The target is the abasic site processing protein from Actinomycetota.

Target sequence: MCGRYYVDIKKDDLSFVSNVNEFEYDQNFNIAPQSVAPCIIDNNLVVANWGYFPDWLKQQSNPRPLFNTRYESLIEKKTFTSAFKNSRCLIPISGWYEWKEEEGIKQPYFFHSNNSTTLFAAGLYWNRSSGDVESSIITREAVSGLQEVHNRSPLLLNQEKRELWISDASSDDIYTEILDYSYTDIEFYKVDRAVNNPKNNNDSLIKKYEEVPF

Starting binder sequence: MTEKEFEEFLRKLFLAMRKAFEEALAKVPEEKKKELREDYQEFTDAMDVQLNEMFNNGLLFNQ

Structure prediction before any mutation:
Amino acid sequence: MCGRYYVDIKKDDLSFVSNVNEFEYDQNFNIAPQSVAPCIIDNNLVVANWGYFPDWLKQQSNPRPLFNTRYESLIEKKTFTSAFKNSRCLIPISGWYEWKEEEGIKQPYFFHSNNSTTLFAAGLYWNRSSGDVESSIITREAVSGLQEVHNRSPLLLNQEKRELWISDASSDDIYTEILDYSYTDIEFYKVDRAVNNPKNNNDSLIKKYEEVPF
Amino acid sequence: MTEKEFEEFLRKLFLAMRKAFEEALAKVPEEKKKELREDYQEFTDAMDVQLNEMFNNGLLFNQ
Repeated sequence: MCGRYYVDIKKDDLSFVSNVNEFEYDQNFNIAPQSVAPCIIDNNLVVANWGYFPDWLKQQSNPRPLFNTRYESLIEKKTFTSAFKNSRCLIPISGWYEWKEEEGIKQPYFFHSNNSTTLFAAGLYWNRSSGDVESSIITREAVSGLQEVHNRSPLLLNQEKRELWISDASSDDIYTEILDYSYTDIEFYKVDRAVNNPKNNNDSLIKKYEEVPF
Repeated sequence: MTEKEFEEFLRKLFLAMRKAFEEALAKVPEEKKKELREDYQEFTDAMDVQLNEMFNNGLLFNQ
């Protein structure tokens, strides 16, 4: 589902961001849909509401914002095609959570890179008339062993693919170039189910969980 | 309901659901199974999130 993540803005990782020294966002170990989170638009950090929530969607029974979209079908979804052409962004992520069903328990795992303290997920954004920015995180099929935990992952971009993603290249060329690409430098481990409660926000959430009962 | 009791409720629920799903999946052509497994995982992930939210907000088994 790619519906929960950790962010800690590390200025050294964001030297390409024009306002990195003026941007303030407290480290958050448990970012959930509909919360505000950092987003990079036109080489500037902003806070965005995680979840695209257009008026037509608000009119439905029990509506929920669109906080993810699948890359594989992105160009086929009218809801997202305009943003894919005109409003691509980067979502800085220090790590994220996925749940695996293990013997009837949805066990959370934390995903991160040992070689990169900041990861960059492909995203889309919308400017609302209120002045608010809304975002959606693009997902892809999990590969390189991540599928052991969950079938989806964020669409993570290395430096070359980030430069392409935010470039003036045609959206068709971008789509094709990234469709067969994958980011492989990810490790994961079990964490405590305390992360299941979105009100929890502390560093114990990313500590490795040991199953030895006391 | 205690946290331990809620966890055991979830365990029993997801075990029963997994059993029923796998029995149904055995009757499906192999080439359709990947998409169905993905749909099942997404459905059960959403269910788990909602049930935990309800429990933590006192809306489930609080009476």

All structures and binding effects described here are computed predictions, and none has been measured.

## Candidate 1: R18I

R18I replaces an arginine in helix 1 of the starting minibinder, which has no reliable docked position from which to read contacts. The replacement is predicted to impair binding. The binder's placement remains uncertain, so contacts cannot explain the result. The starting design stays as the current lead.

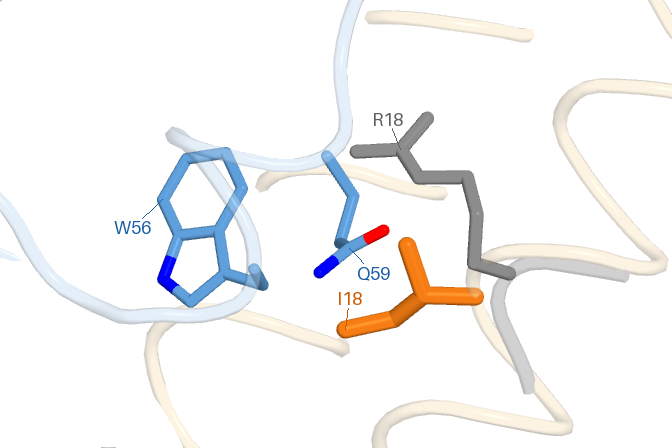
R18I near target W56 and Q59, with the old binder overlaid on the new pose, the old side chain in gray, the new one in orange and target residues in blue. Here and below, any dashes link polar atoms that lie close in one sampled model; only those that persist from model to model count as bonds in the text.

## Candidate 2: D48H

D48H changes a helix 2 aspartate, again with no dependable contacts beforehand. It is predicted to stabilize the complex greatly. The binder now adopts a defined pose, with H48 lying against target W99 and K106. A largely neutral ring probably suits the tryptophan and the lysine's hydrocarbon stem better than a short carboxylate does. This candidate becomes the current lead.

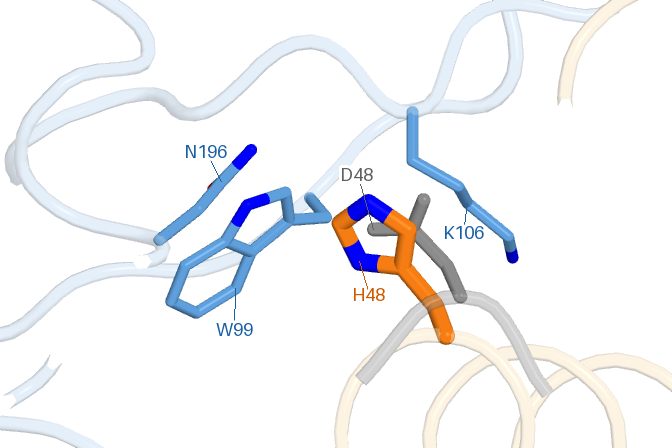
D48H with target W99, K106 and N196.

## Candidate 3: L15K and D39N

L15K replaces a helix 1 leucine resting on target loop residues E103 and G104, while D39N neutralizes a helix 2 aspartate that grazes target R70. The pair is predicted to be very harmful. K15 forms a salt bridge with E103 but no longer covers G104, and N39 stays at the fringe of R70. Lost nonpolar packing may outweigh the new ion pair, although either replacement could be responsible. Neither is kept.

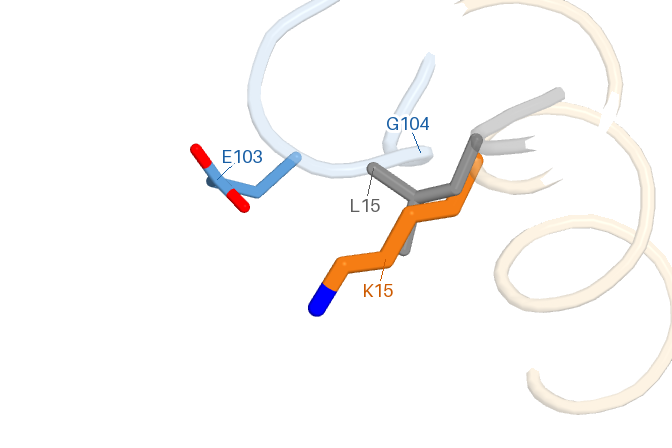
L15K with target E103 and G104.

## Candidate 4: N56L and N57D

In helix 2, N56L alters a residue touching target N197, and N57D one that only brushes target K199. Together they are predicted to be harmless, with no clear benefit. L56 keeps the N197 contact, D57 finds no lasting partner, and binder E38 gains a salt bridge with target R152. Leucine seems merely to do what asparagine did, and the current lead stands.

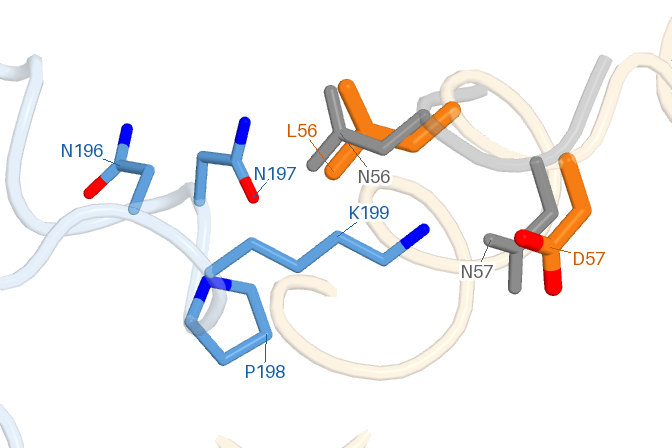
N56L and N57D with target N196, N197, P198 and K199.

## Candidate 5: A46V and H48D

A46V enlarges a helix 2 residue in slight contact with target M1, and H48D restores aspartate where histidine meets target W99 and K106. Binding is predicted to be severely impaired. V46 gets no better hold on M1, D48 touches K106 but not W99, and binder N56 leaves target N197. Given candidate 2, losing the histidine is the likely cause, though V46 may contribute. Both are discarded.

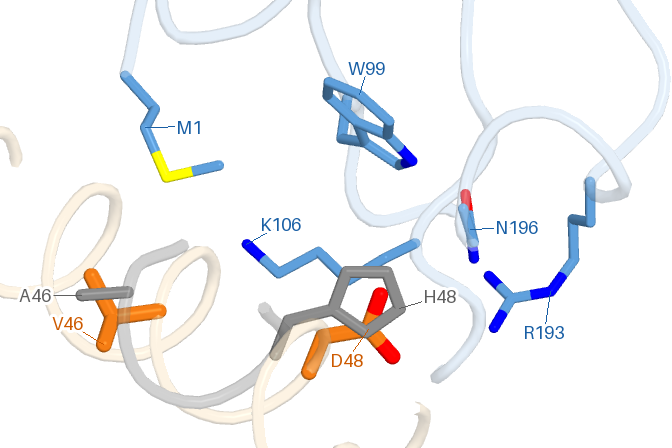
H48D and A46V with target M1, W99, K106, R193 and N196.

## Candidate 6: T44S

T44S removes a methyl group from a helix 2 threonine hydrogen-bonded to target K106. The replacement is predicted to leave binding essentially unchanged. S44 keeps that bond and adds one to target E101. Elsewhere, binder E38 pairs with target R152, while binder L15 slips off target G104. The hydroxyl appears to matter more than the methyl. The current lead retains T44.

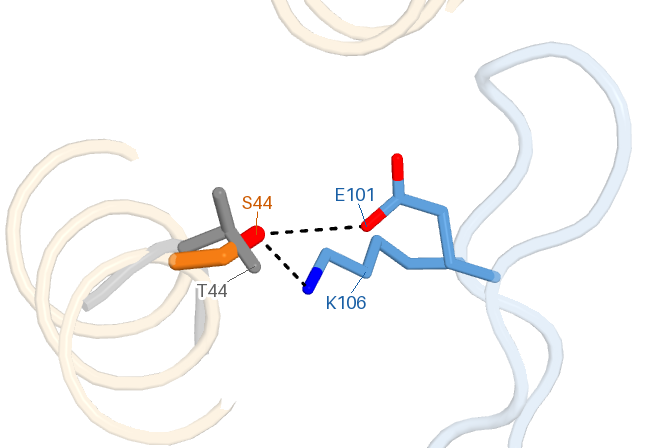
T44S with target E101 and K106.

## Candidate 7: E38I

E38I puts a branched, nonpolar side chain in place of a helix 2 glutamate that lies against target N151. It is predicted to destabilize the complex markedly.

I38 has no persistent target contact. Binder K34 and E42 lose their salt bridges to target E141 and R70, and binder Q41 loses a hydrogen bond to N151. New hydrogen bonds link binder D39 to N151, and Q41 and E42 to the backbones of target V149 and M1, respectively. Isoleucine seems to shift this polar network into a poorer arrangement, and it is dropped.

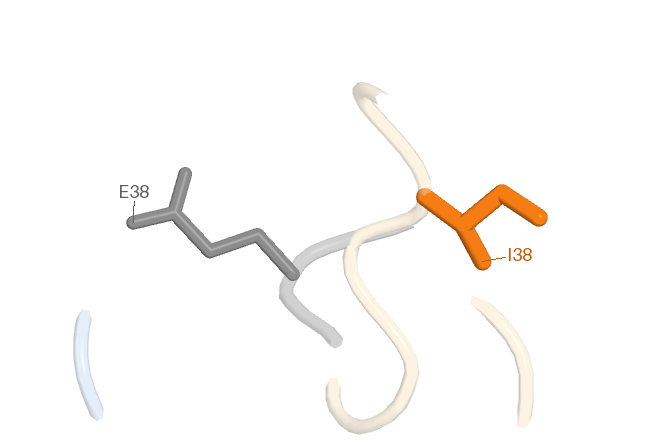
E38I with the old binder overlaid on the new pose and no target residue near enough to draw.

## Candidate 8: R18K and D45Y

R18K shortens the helix 1 arginine that now forms a salt bridge with target E101. D45Y replaces a helix 2 aspartate that touches target M1, pairs with K106 and hydrogen-bonds to H150. The combination is predicted to be highly harmful, and the binder no longer docks reliably. Tyrosine may crowd this polar site, or lysine may pair less well with E101, but the effects cannot be separated. The current lead is unchanged.

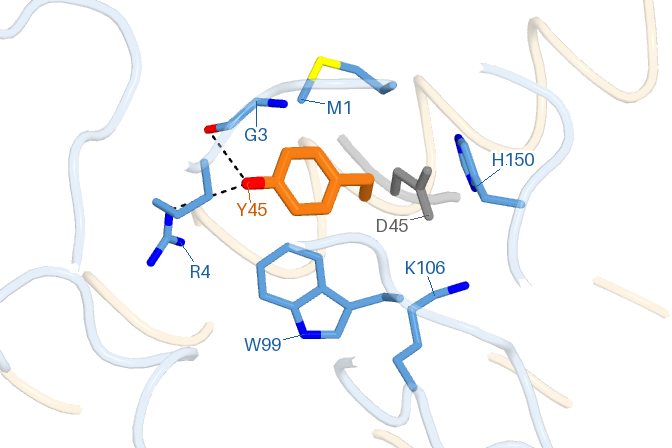
D45Y with target M1, G3, R4, W99, K106 and H150.

## Candidate 9: V49L and N56F

Two helix 2 residues grow: V49L at a position just reaching target M1, and N56F at one contacting target N197. The pair is predicted to improve binding.

L49 fits against target M1, G3 and R4. F56 spans target N197 and P198, and its backbone hydrogen-bonds to target K199. Binder A46 and N52 also settle against target M1 and N196, respectively. The larger nonpolar side chains probably fill space left open before, though neither can be credited alone. Both enter the current lead.

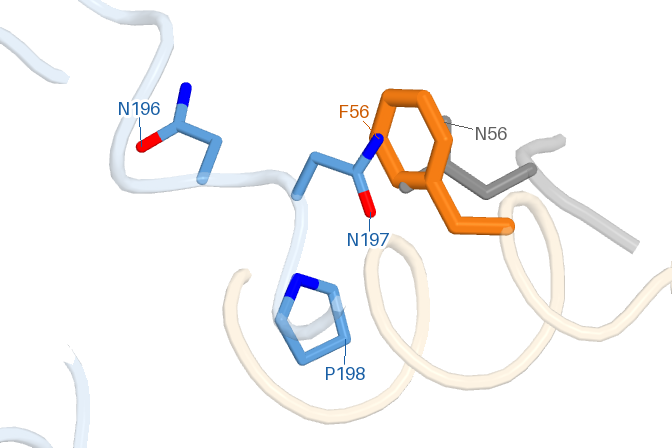
N56F with target N196, N197 and P198.

## Candidate 10: E7R

E7R reverses the charge of a helix 1 glutamate that forms a salt bridge with target R193. A large destabilization of the complex is predicted, and the binder's position becomes uncertain. Exchanging attraction for repulsion beside R193 is the likely reason. E7 is retained.

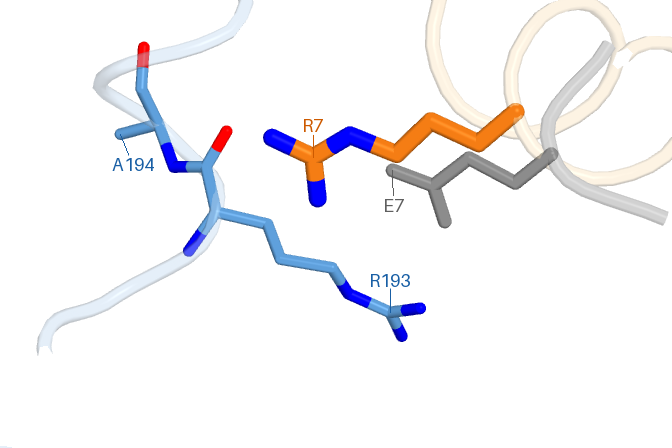
E7R with target R193 and A194.

## Candidate 11: Q41E

Q41E adds negative charge in helix 2, where glutamine lies along target H150 and N151 and hydrogen-bonds to the latter's side chain and backbone. This is predicted to be harmless. E41 preserves these contacts, suggesting that shape and hydrogen bonding matter more here than charge. With no clear gain, the current lead keeps Q41.

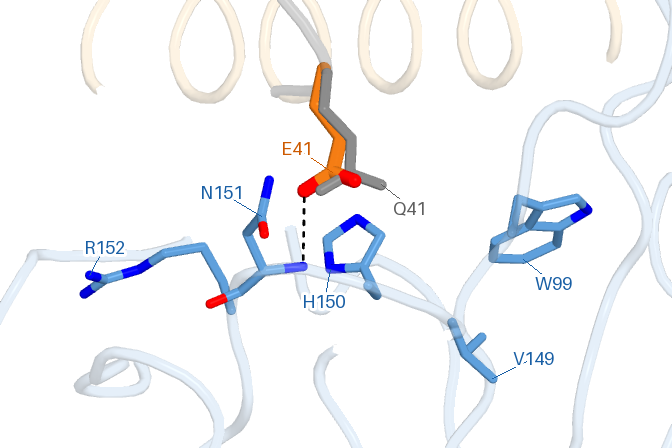
Q41E with target W99, V149, H150, N151 and R152.

## Candidate 12: E42D and Q50R

E42D shortens a helix 2 glutamate that contacts target M1 and pairs with target R70. Q50R, in the same helix, replaces a glutamine that skims target R64. The predicted effect on binding is negligible. D42 holds the salt bridge but loses M1, while R50 lies against R64 despite their like charges. Added contact may offset the repulsion. Neither replacement is adopted.

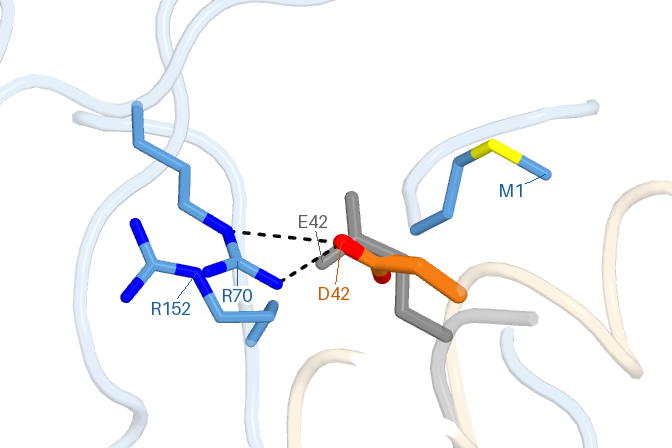
E42D with target M1, R70 and R152.

## Candidate 13: D45E and A46E

D45E lengthens the helix 2 aspartate that engages target M1, K106 and H150 near the like-charged target E98. A46E replaces its neighbor, which also touches M1. The pair is predicted to be neutral overall.

E45 stays near E98 and keeps the H150 hydrogen bond, trading M1 and K106 for packing against H150 and target W99. E46 retains M1 and adds a salt bridge to target R64. Binder Q41 and E42 gain hydrogen bonds, while binder K34 and D39 lose salt bridges to target E141 and R70. Gains and losses apparently cancel, and the current lead stands.

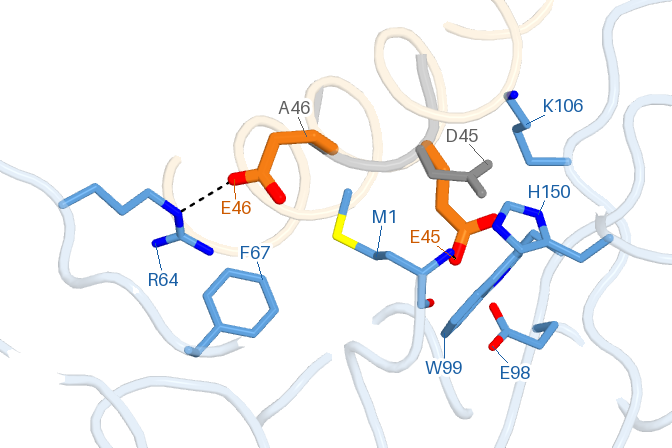
D45E and A46E with target M1, R64, F67, E98, W99, K106 and H150.

## Candidate 14: D39Q

D39Q removes the charge from a helix 2 aspartate that, in the current lead, forms a salt bridge with target R70. The replacement is predicted to be harmless. Q39 makes no stable contact and binder Q41 loses packing against target N151, but binder E38 moves away from the like-charged target E141. The bridge seems dispensable, perhaps because binder E42 also pairs with R70. D39 remains.

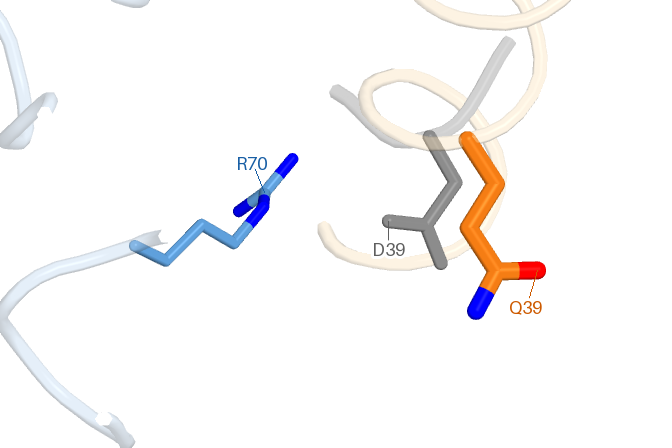
D39Q with target R70.

## Candidate 15: L49Y and Q50E

In helix 2, L49Y replaces the leucine touching target M1, G3 and R4, and Q50E the glutamine at the edge of target R64. Binding is predicted to be about the same. Y49 gives up G3 but reaches target A32 and P33. E50 pairs with R64 as binder E53 loses that partner, and binder A46 leaves M1. Contacts appear to be exchanged with little net gain, so neither replacement is kept.

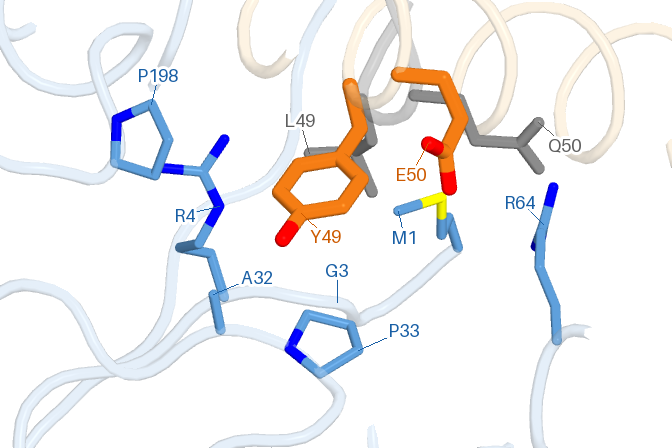
L49Y and Q50E with target M1, G3, R4, A32, P33, R64 and P198.

## The final design

The best design overall is candidate 9, carrying D48H, V49L and N56F. It has a confidently modelled interface and is predicted to bind far better than the start.

Final binder sequence: MTEKEFEEFLRKLFLAMRKAFEEALAKVPEEKKKELREDYQEFTDAMHLQLNEMFFNGLLFNQ

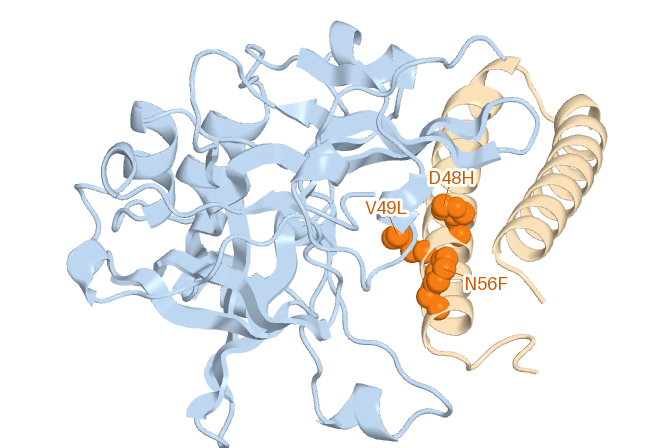
The final complex, with the target in pale blue, the binder in pale orange and side chains that differ from the start as orange spheres.

## What the target wants

Along binder helix 2, the predictions favor histidine over aspartate at position 48, against target W99 and K106. They also favor, as a pair, large nonpolar residues at 49 and 56, facing the target's N-terminus and its N197–P198 loop. The adjoining stretch suits polar side chains: glutamate at 38, glutamine or glutamate at 41, a hydroxyl at 44, and acids at 42 and 45. Positions 39 and 50 appear permissive.

On helix 1, the predictions favor an acid at 7, opposite target R193. Keeping L15 against target E103 and G104, and R18 beside target E101, is also favored, though less certainly.

The clearest replacements to avoid are E7R and E38I, along with the pairs L15K/D39N, R18K/D45Y and A46V/H48D. A new salt bridge does not by itself improve predicted binding, especially when it displaces an existing contact.